Student: What is the target, and where does the binder sit?

Tutor: It is a DinB-like domain-containing protein. The site is mostly helical, with a histidine cluster, hydrophobic patches and several positively charged side chains. All structures and binding outcomes here are computed, not measured.

Student: Here is the target: MNAKDVINHTFGHSDRVLKYYINDLEDAELQLVPLDGMNCIAWQLGHLISSERGMVEGIKPGSCPPLPAGFDENHGKNKGQTDNSANYLSKNEYIALIDAQREATKAVLESLSESDLDAPAPERMQRLCPTVGSVMLLVGNHALMHVGQFVAVRRKLNKPVVI

The mutations are all in an 83-residue minibinder, which starts as: SEEEIQEYKKSLLESAEEVIEDAKEILEKDDLSEEDEESIENAIKNLSKASEILKNSNELEAIDIVFALKGQLMDALLFYFMQ

Folding the sequences together gives this model.
């Protein structure tokens, strides 16, 4: 198993886990703020899309599909902790954007050699991710940080909690 | 088991404190926008309040809240590093 295989495996795993945690949720449930100061799931999904796009565009400019107008602003800092329902999408629209972005992400990874993964990351990312490969690995793992946060919402809805 | 819950609670509180300390170090830097600084300060405040509640509670909801707010602070720090 080489580095590209490991990164691809993280993409598949994180995608499956993310969708498992939201499959039984309705659009209105994505907007539940379980406690003041906590981000709703809809915001977190949009944030995941925006952040993946930003990281992948940093590696290969022009590689990612466009987002809806105002998307980054609507999923920006402190937007997920209040009633912002007019600016959020349906679950299926978020899934479509997640899938489109991940398709572009996979295409970028496919275009990279194993030695390309050892290249320095874009300078702005190097504090956390010194290499291109480490950026791509973070892209794969970032969703799992947010799935862990979904537990608070799911518990309030009396939905099953996995791990 | 009750023992496993208490072990997890202790570990979670220790981890939350570590992330808070990392966030405070970042706040000492001169390269933050006023909006970024406020966002991180609010995330620290919320996590600190939730951690104090968890110290005095055995409720699963209090555990879930600290876990979620720790994740929010970690994500805020991640974007500081990735900007």
């Amino acid at each position: 198993m080489n580095a590209k295989d490991v990164i691809n495996h993280t993409f598949g795993h994180s995608d499956r886990v993310l969708k498992y945690y939201i499959n039984d949720l309705e659009d209105a449930e994505l907007q539940l703020v379980p406690l003041d100061g906590m981000n709703c799931i809809a915001w977190q999904l949009g944030h995941l899309i925006s952040s993946e796009r930003g990281m992948v565009e940093g590696i290969k400019p022009g590689s990612c599909p466009p987002l809806p107008a105002g998307f980054d602003e609507n999923h920006g800092k402190n937007k997920g902790q209040t009633d912002n329902s007019a600016n959020y999408l349906s679950k299926n629209e978020y899934i479509a954007l997640i899938d489109a972005q991940r398709e572009a992400t996979k295409a970028v990874l496919e275009s990279l050699s194993e030695s390309d993964l050892d290249a320095p990351a874009p300078e702005r990312m190097q504090r956390l991710c010194p290499t291109v490969g480490s950026v791509m690995l973070l892209v794969g793992n970032h969703a799992l940080m947010h799935v862990g946060q979904f537990v608070a919402v799911r518990r309030k809805l009396n939905k099953p909690v996995v791990i | 088991s009750e023992e496993e819950i208490q072990e997890y609670k202790k570990s979670l509180l220790e981890s939350a404190e570590e992330v808070i300390e990392d966030a405070k170090e970042i706040l000492e830097k001169d390269d933050l926008s006023e909006e970024d600084e406020e966002s991180i300060e609010n995330a620290i405040k919320n996590l600190s309040k939730a951690s104090e509640i968890l110290k005095n509670s055995n409720e699963l909801e209090a555990i879930d809240i600290v876990f979620a707010l720790k994740g929010q602070l970690m994500d805020a720090l991640l974007f500081y590093f990735m900007q």

Each trial is compared with the best design so far, the reference. Is valine in place of Ser39 worth pursuing?

Tutor: Yes, it is predicted to bind better and becomes the reference. On binder helix 2, serine only grazes target Lys77 and Asn78. Valine rests against Lys77, probably suiting the hydrocarbon stretch of that side chain.

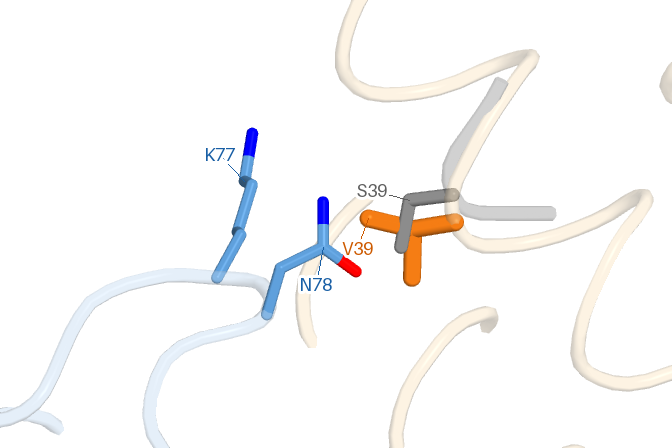
Valine (orange) in place of Ser39 (gray), with target Lys77 and Asn78 (blue). Each close-up shows one of several predicted models, with close polar atoms joined by dashes; some don't hold up in repeat predictions, and the text doesn't count them.

Student: Does leucine in place of Phe79 tend to improve or spoil binding?

Tutor: Neither, by the prediction, so the reference stays. On binder helix 3, leucine keeps the contact with target His47 but loses Lys77, while binder Asp31 and Tyr80 gain contacts with target Arg127. The ring seems dispensable.

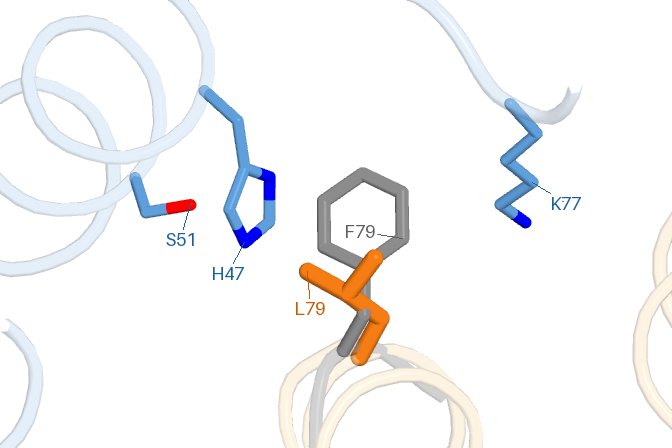
Leucine in place of Phe79, with target His47, Ser51 and Lys77.

Student: Predict how glutamate in place of Asp64, with arginine in place of Gln83, affects complex formation.

Tutor: It is predicted to be disfavoured, so neither is kept. Glutamate preserves helix 3's salt bridge to target Arg155. At the binder's tail, arginine replaces a hydrogen bond to target Lys77 with a nearby like charge. Repulsion is plausible, though the mutations are not separated.

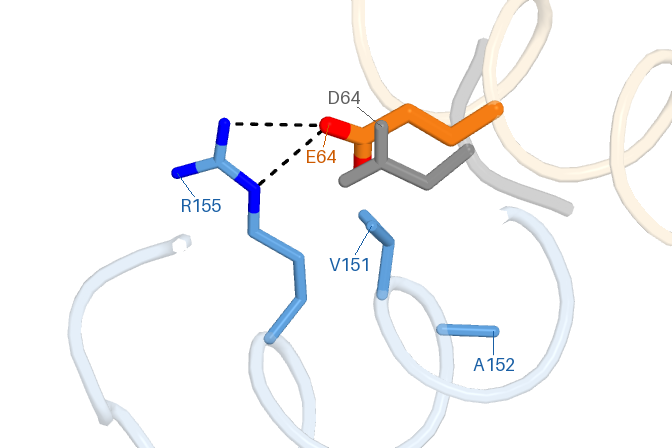
Glutamate in place of Asp64, with target Val151, Ala152 and Arg155.

Student: Is aspartate in place of Phe81 worth synthesizing for tighter binding?

Tutor: Probably not; predicted binding is unchanged, and Phe81 stays. Its ring, late in helix 3, lies against target Arg127 and Leu128, whereas aspartate only brushes Arg124. New backbone hydrogen bonds from binder Leu77 and Leu78 to target Arg127 may compensate.

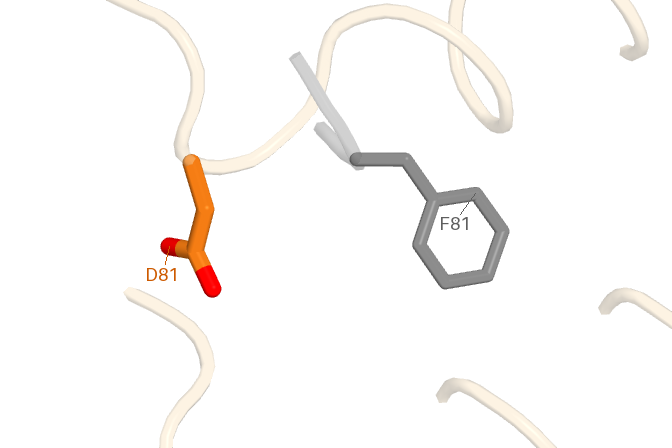
Aspartate in place of Phe81, with the old binder laid onto the new pose.

Student: Is binding enhanced by alanine in place of Val39?

Tutor: No, it is predicted to be diminished, so valine remains. Both touch target Lys77, but the smaller alanine presumably covers less of it.

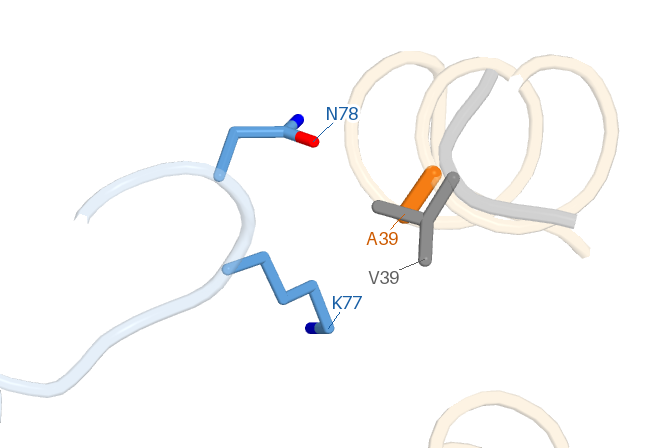
Alanine in place of Val39, with target Lys77 and Asn78.

Student: With tryptophan in place of Asp36 and leucine in place of Asp75, does the binder hold on as well?

Tutor: No, it is expected to hold far less well, and both are dropped. In the reference, Asp36 on helix 2 pairs with target Lys77, and Asp75 on helix 3 hydrogen-bonds to target His47, His142 and His146. The variant cannot be placed reliably, but neither replacement offers the carboxylate those contacts use.

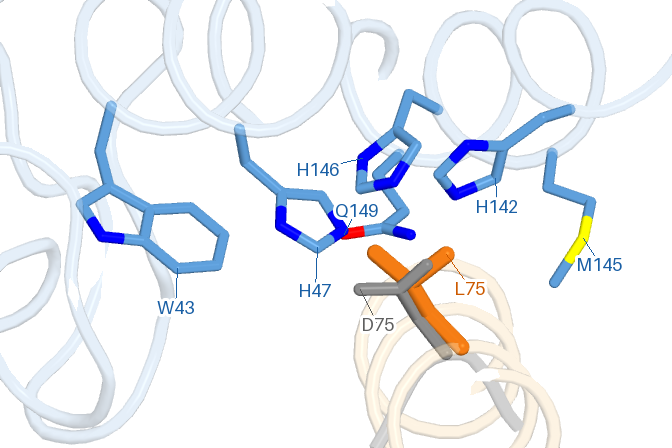
Leucine in place of Asp75, laid onto the earlier design's pose, with target His47, His142 and His146.

Student: Is valine in place of Asp64, with lysine in place of Ala68, worth pursuing?

Tutor: No, predicted binding is far worse, with no dependable bound arrangement, so the reference stands. Valine cannot form Asp64's salt bridge to target Arg155, and lysine may crowd the spot where Ala68, on helix 3, meets target Gln149. Either could be responsible.

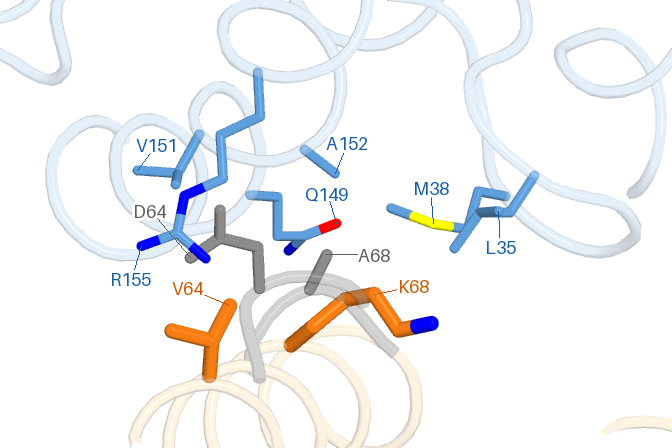
Lysine in place of Ala68 and valine in place of Asp64, with target Gln149, Val151 and Arg155.

Student: Does glutamine in place of Ala68, alone, improve or spoil binding?

Tutor: It is predicted to spoil it badly, so alanine stays. Glutamine touches target Met38 as well as Gln149, but binder Gln72 loses its packing against target Met38 and Asn39, and binder Asp64 leaves target Val151. The extra bulk seems to displace its neighbours.

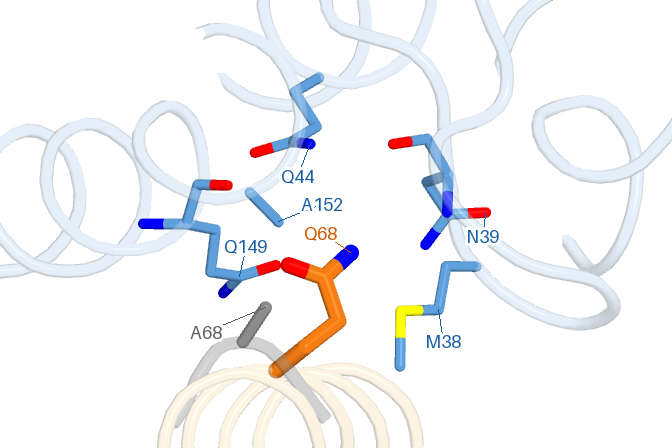
Glutamine in place of Ala68, with target Met38, Asn39 and Gln149.

Student: What does glutamine in place of Glu38 do to complex formation?

Tutor: It is predicted to favour it, and this becomes the reference. Neither side chain at this helix 2 position touches the target consistently, so the contacts do not explain the gain.

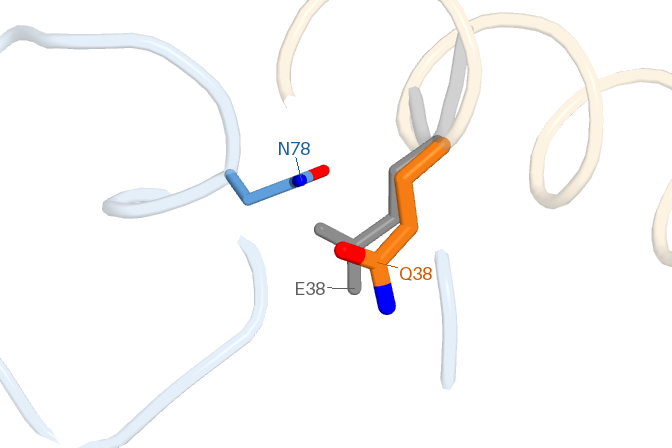
Glutamine in place of Glu38, with target Asn78.

Student: Is glycine in place of Ser1, with leucine in place of Gly71, worth synthesizing?

Tutor: Likely so; modelled binding improves, and both carry forward. Binder position 1 has no lasting contact either way. On helix 3, Gly71 hardly reaches target Met145 and Gln149, while leucine settles against Gly148 and Gln149. Filling that space is the likelier cause, though this trial does not isolate it.

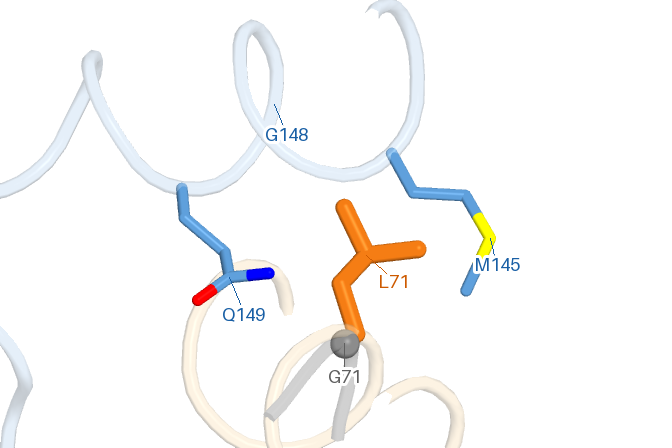
Leucine in place of Gly71, with target Met145, Gly148 and Gln149.

Student: Is binding enhanced by valine in place of Leu60?

Tutor: No, it is computed to be essentially unaltered, so leucine stays. Both sit early in helix 3 and only skim target Arg155, apparently leaving little at stake.

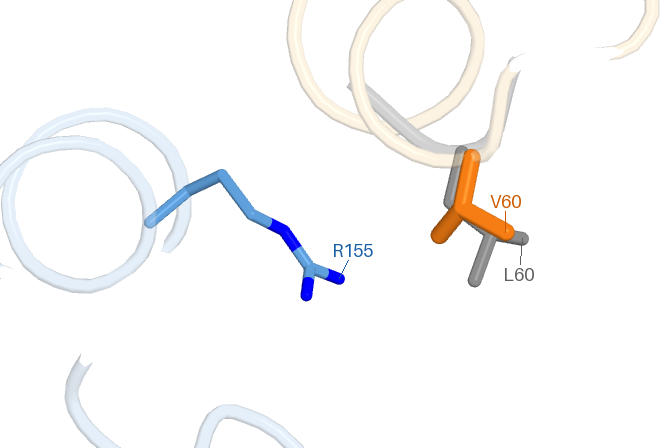
Valine in place of Leu60, with target Arg155.

Student: Does the binder hold on as well with serine in place of Asp30 and threonine in place of Gln72?

Tutor: No, its predicted hold is far weaker, and neither is kept. Serine gives up a binder loop's salt bridge to target Arg127. On helix 3, Gln72 hydrogen-bonds to the backbone of target Gly37 and Asn39; threonine, perhaps too short, bonds to target Gln149 instead. Both losses may matter.

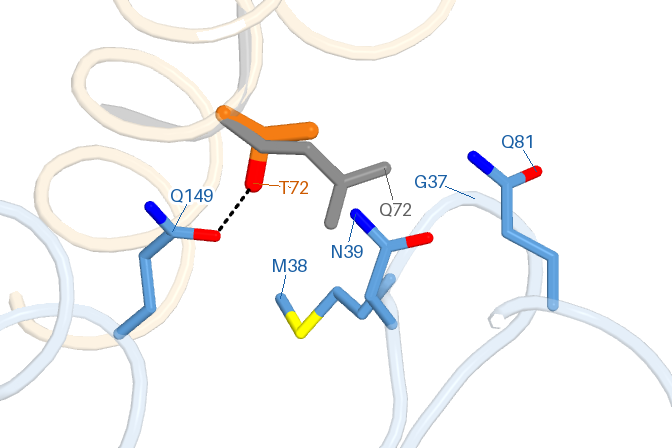
Threonine in place of Gln72, with target Gly37, Asn39 and Gln149.

Student: Is glycine in place of Asp75, with arginine in place of Leu78, worth pursuing?

Tutor: No, it is predicted to bind far worse and is set aside. Its placement is too uncertain to give new contacts. Glycine removes the group that bonds to the target histidines, and arginine brings charge where Leu78 nestles against hydrophobic target Leu128, Leu138 and Met145. Either could be costly.

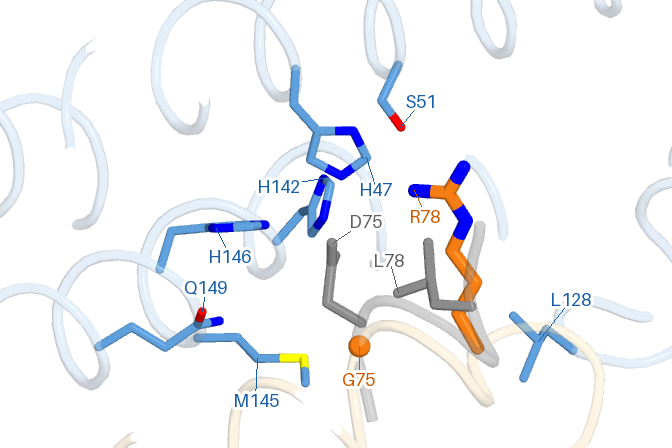
Arginine in place of Leu78 and glycine in place of Asp75, with target His47, Leu128, His142 and His146.

Student: Does glutamate in place of Asp75 tend to improve or spoil binding?

Tutor: It spoils predicted binding severely, so aspartate stays. Glutamate still hydrogen-bonds to the same target histidines, so those contacts alone do not explain it. Its extra methylene may strain the fit.

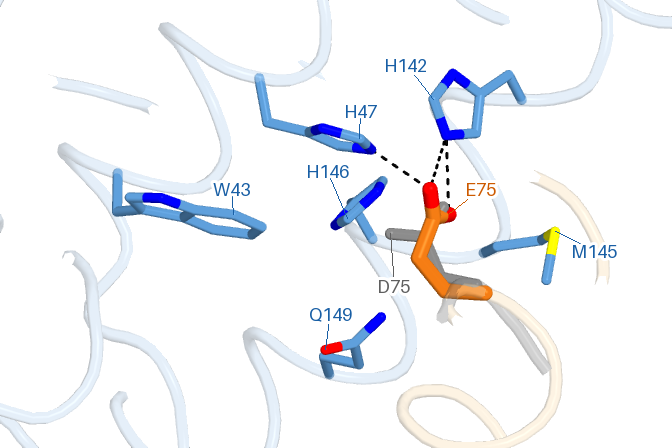
Glutamate in place of Asp75, with target His47, His142 and His146.

Student: Predict the outcome of isoleucine in place of Leu69, with glycine in place of Leu71.

Tutor: Complex formation is predicted to be strongly disfavoured, and both leucines remain. Isoleucine still meets target Met38, but glycine surrenders the packing against target Gly148 and Gln149. That again suggests Leu71 fills useful space, although isoleucine may share the blame.

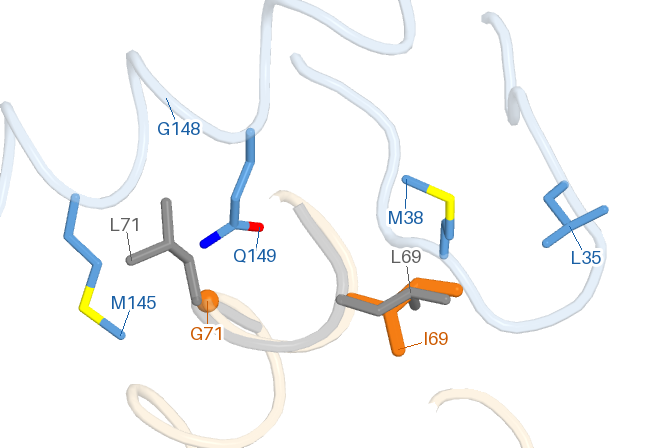
Glycine in place of Leu71 and isoleucine in place of Leu69, with target Met38, Gly148 and Gln149.

Student: For tighter binding, is glutamine in place of Ala50, with aspartate in place of Phe79, worth making?

Tutor: Probably; it is expected to bind better and becomes the reference. On helix 2, glutamine reaches target Leu35, where alanine has no stable contact. Aspartate trades the ring's packing against target His47 and Lys77 for a hydrogen bond to His47. Either or both may help.

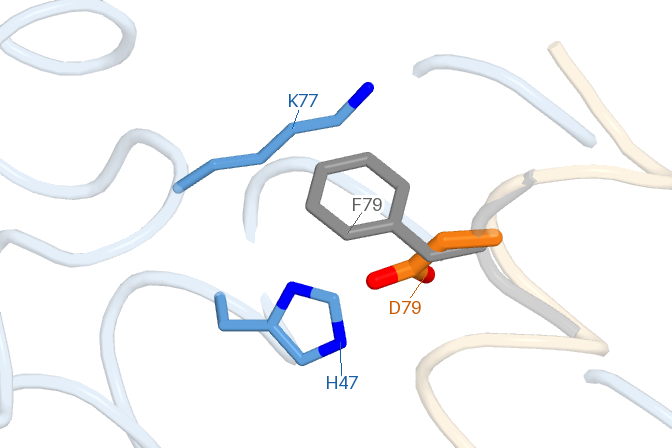
Aspartate in place of Phe79, with target His47 and Lys77.

Student: Is binding enhanced by tyrosine in place of Gln72?

Tutor: No, modelled binding is diminished, so glutamine stays. Tyrosine lies against target Met38 and hydrogen-bonds to target Gln81, but loses the backbone bond to target Gly37. Binder Glu61's salt bridge to target Lys156 also goes, suggesting the ring shifts the helix.

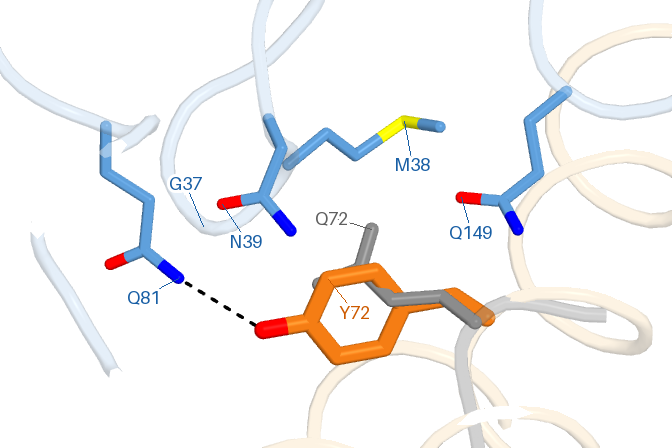
Tyrosine in place of Gln72, with target Gly37, Met38 and Gln81.

Student: With methionine in place of Gln72 and isoleucine in place of Asp75, does it hold on as well as before?

Tutor: No, it is predicted to hold far less well, and both are dropped. Methionine touches target Gly37 and Met38, and isoleucine touches target His142, Met145 and His146, but both positions lose their hydrogen bonds. Packing seems a poor substitute against these polar groups.

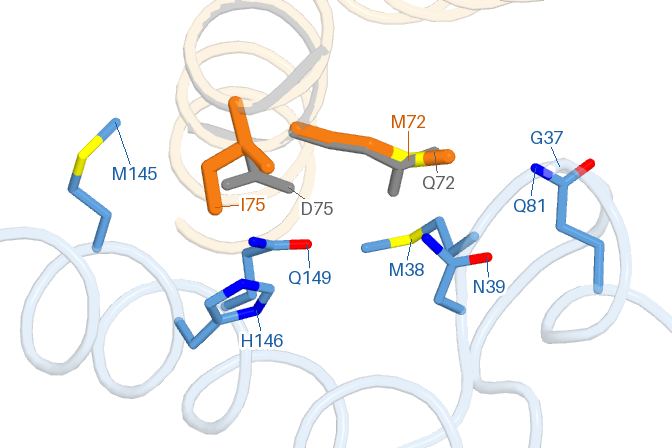
Isoleucine in place of Asp75 and methionine in place of Gln72, with target Gly37, Met38, Met145 and His146.

Student: Which design is best overall?

Tutor: The one carrying Gly1, Gln38, Val39, Gln50, Leu71 and Asp79. It is predicted to bind far better than the start, with a confidently modelled interface.

Its sequence is: GEEEIQEYKKSLLESAEEVIEDAKEILEKDDLSEEDEQVIENAIKNLSKQSEILKNSNELEAIDIVFALKLQLMDALLDYFMQ

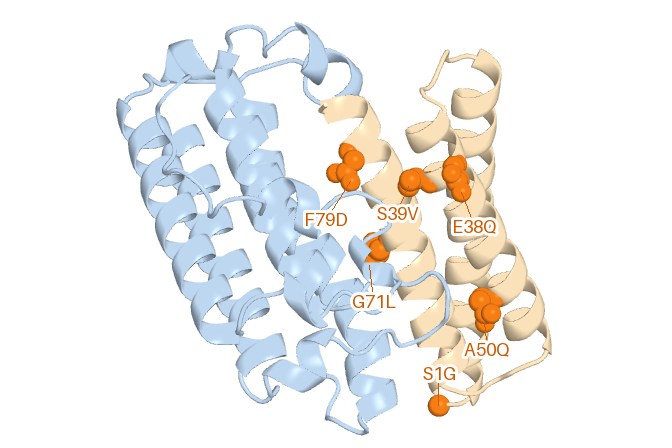
The final complex, with the target pale blue, the binder pale orange and side chains that differ from the start as orange spheres.

Student: What does this target want from a binder?

Tutor: The predictions favour an interface carried by binder helix 3, with Asp75 facing the target histidines and Gln72 reaching the target's loop backbone. Around them, they favour a small alanine at 68 and, judging from paired mutations, leucine at 71. Binder Leu78 and Met82 cover the hydrophobic patch around target Leu128 and Leu138, while binder positions 79 and 81 need not be aromatic.

Against target Lys77, valine at binder position 39 does better than serine or alanine. Binder Asp30, Asp36, Glu61 and Asp64 meet the target's positive charges, though no trial isolates their value. The predictions argue against lengthening Asp75, enlarging Ala68 or trading the hydrogen bonds at 72 and 75 for hydrophobic contact, and, less certainly, against arginine at 78 or 83.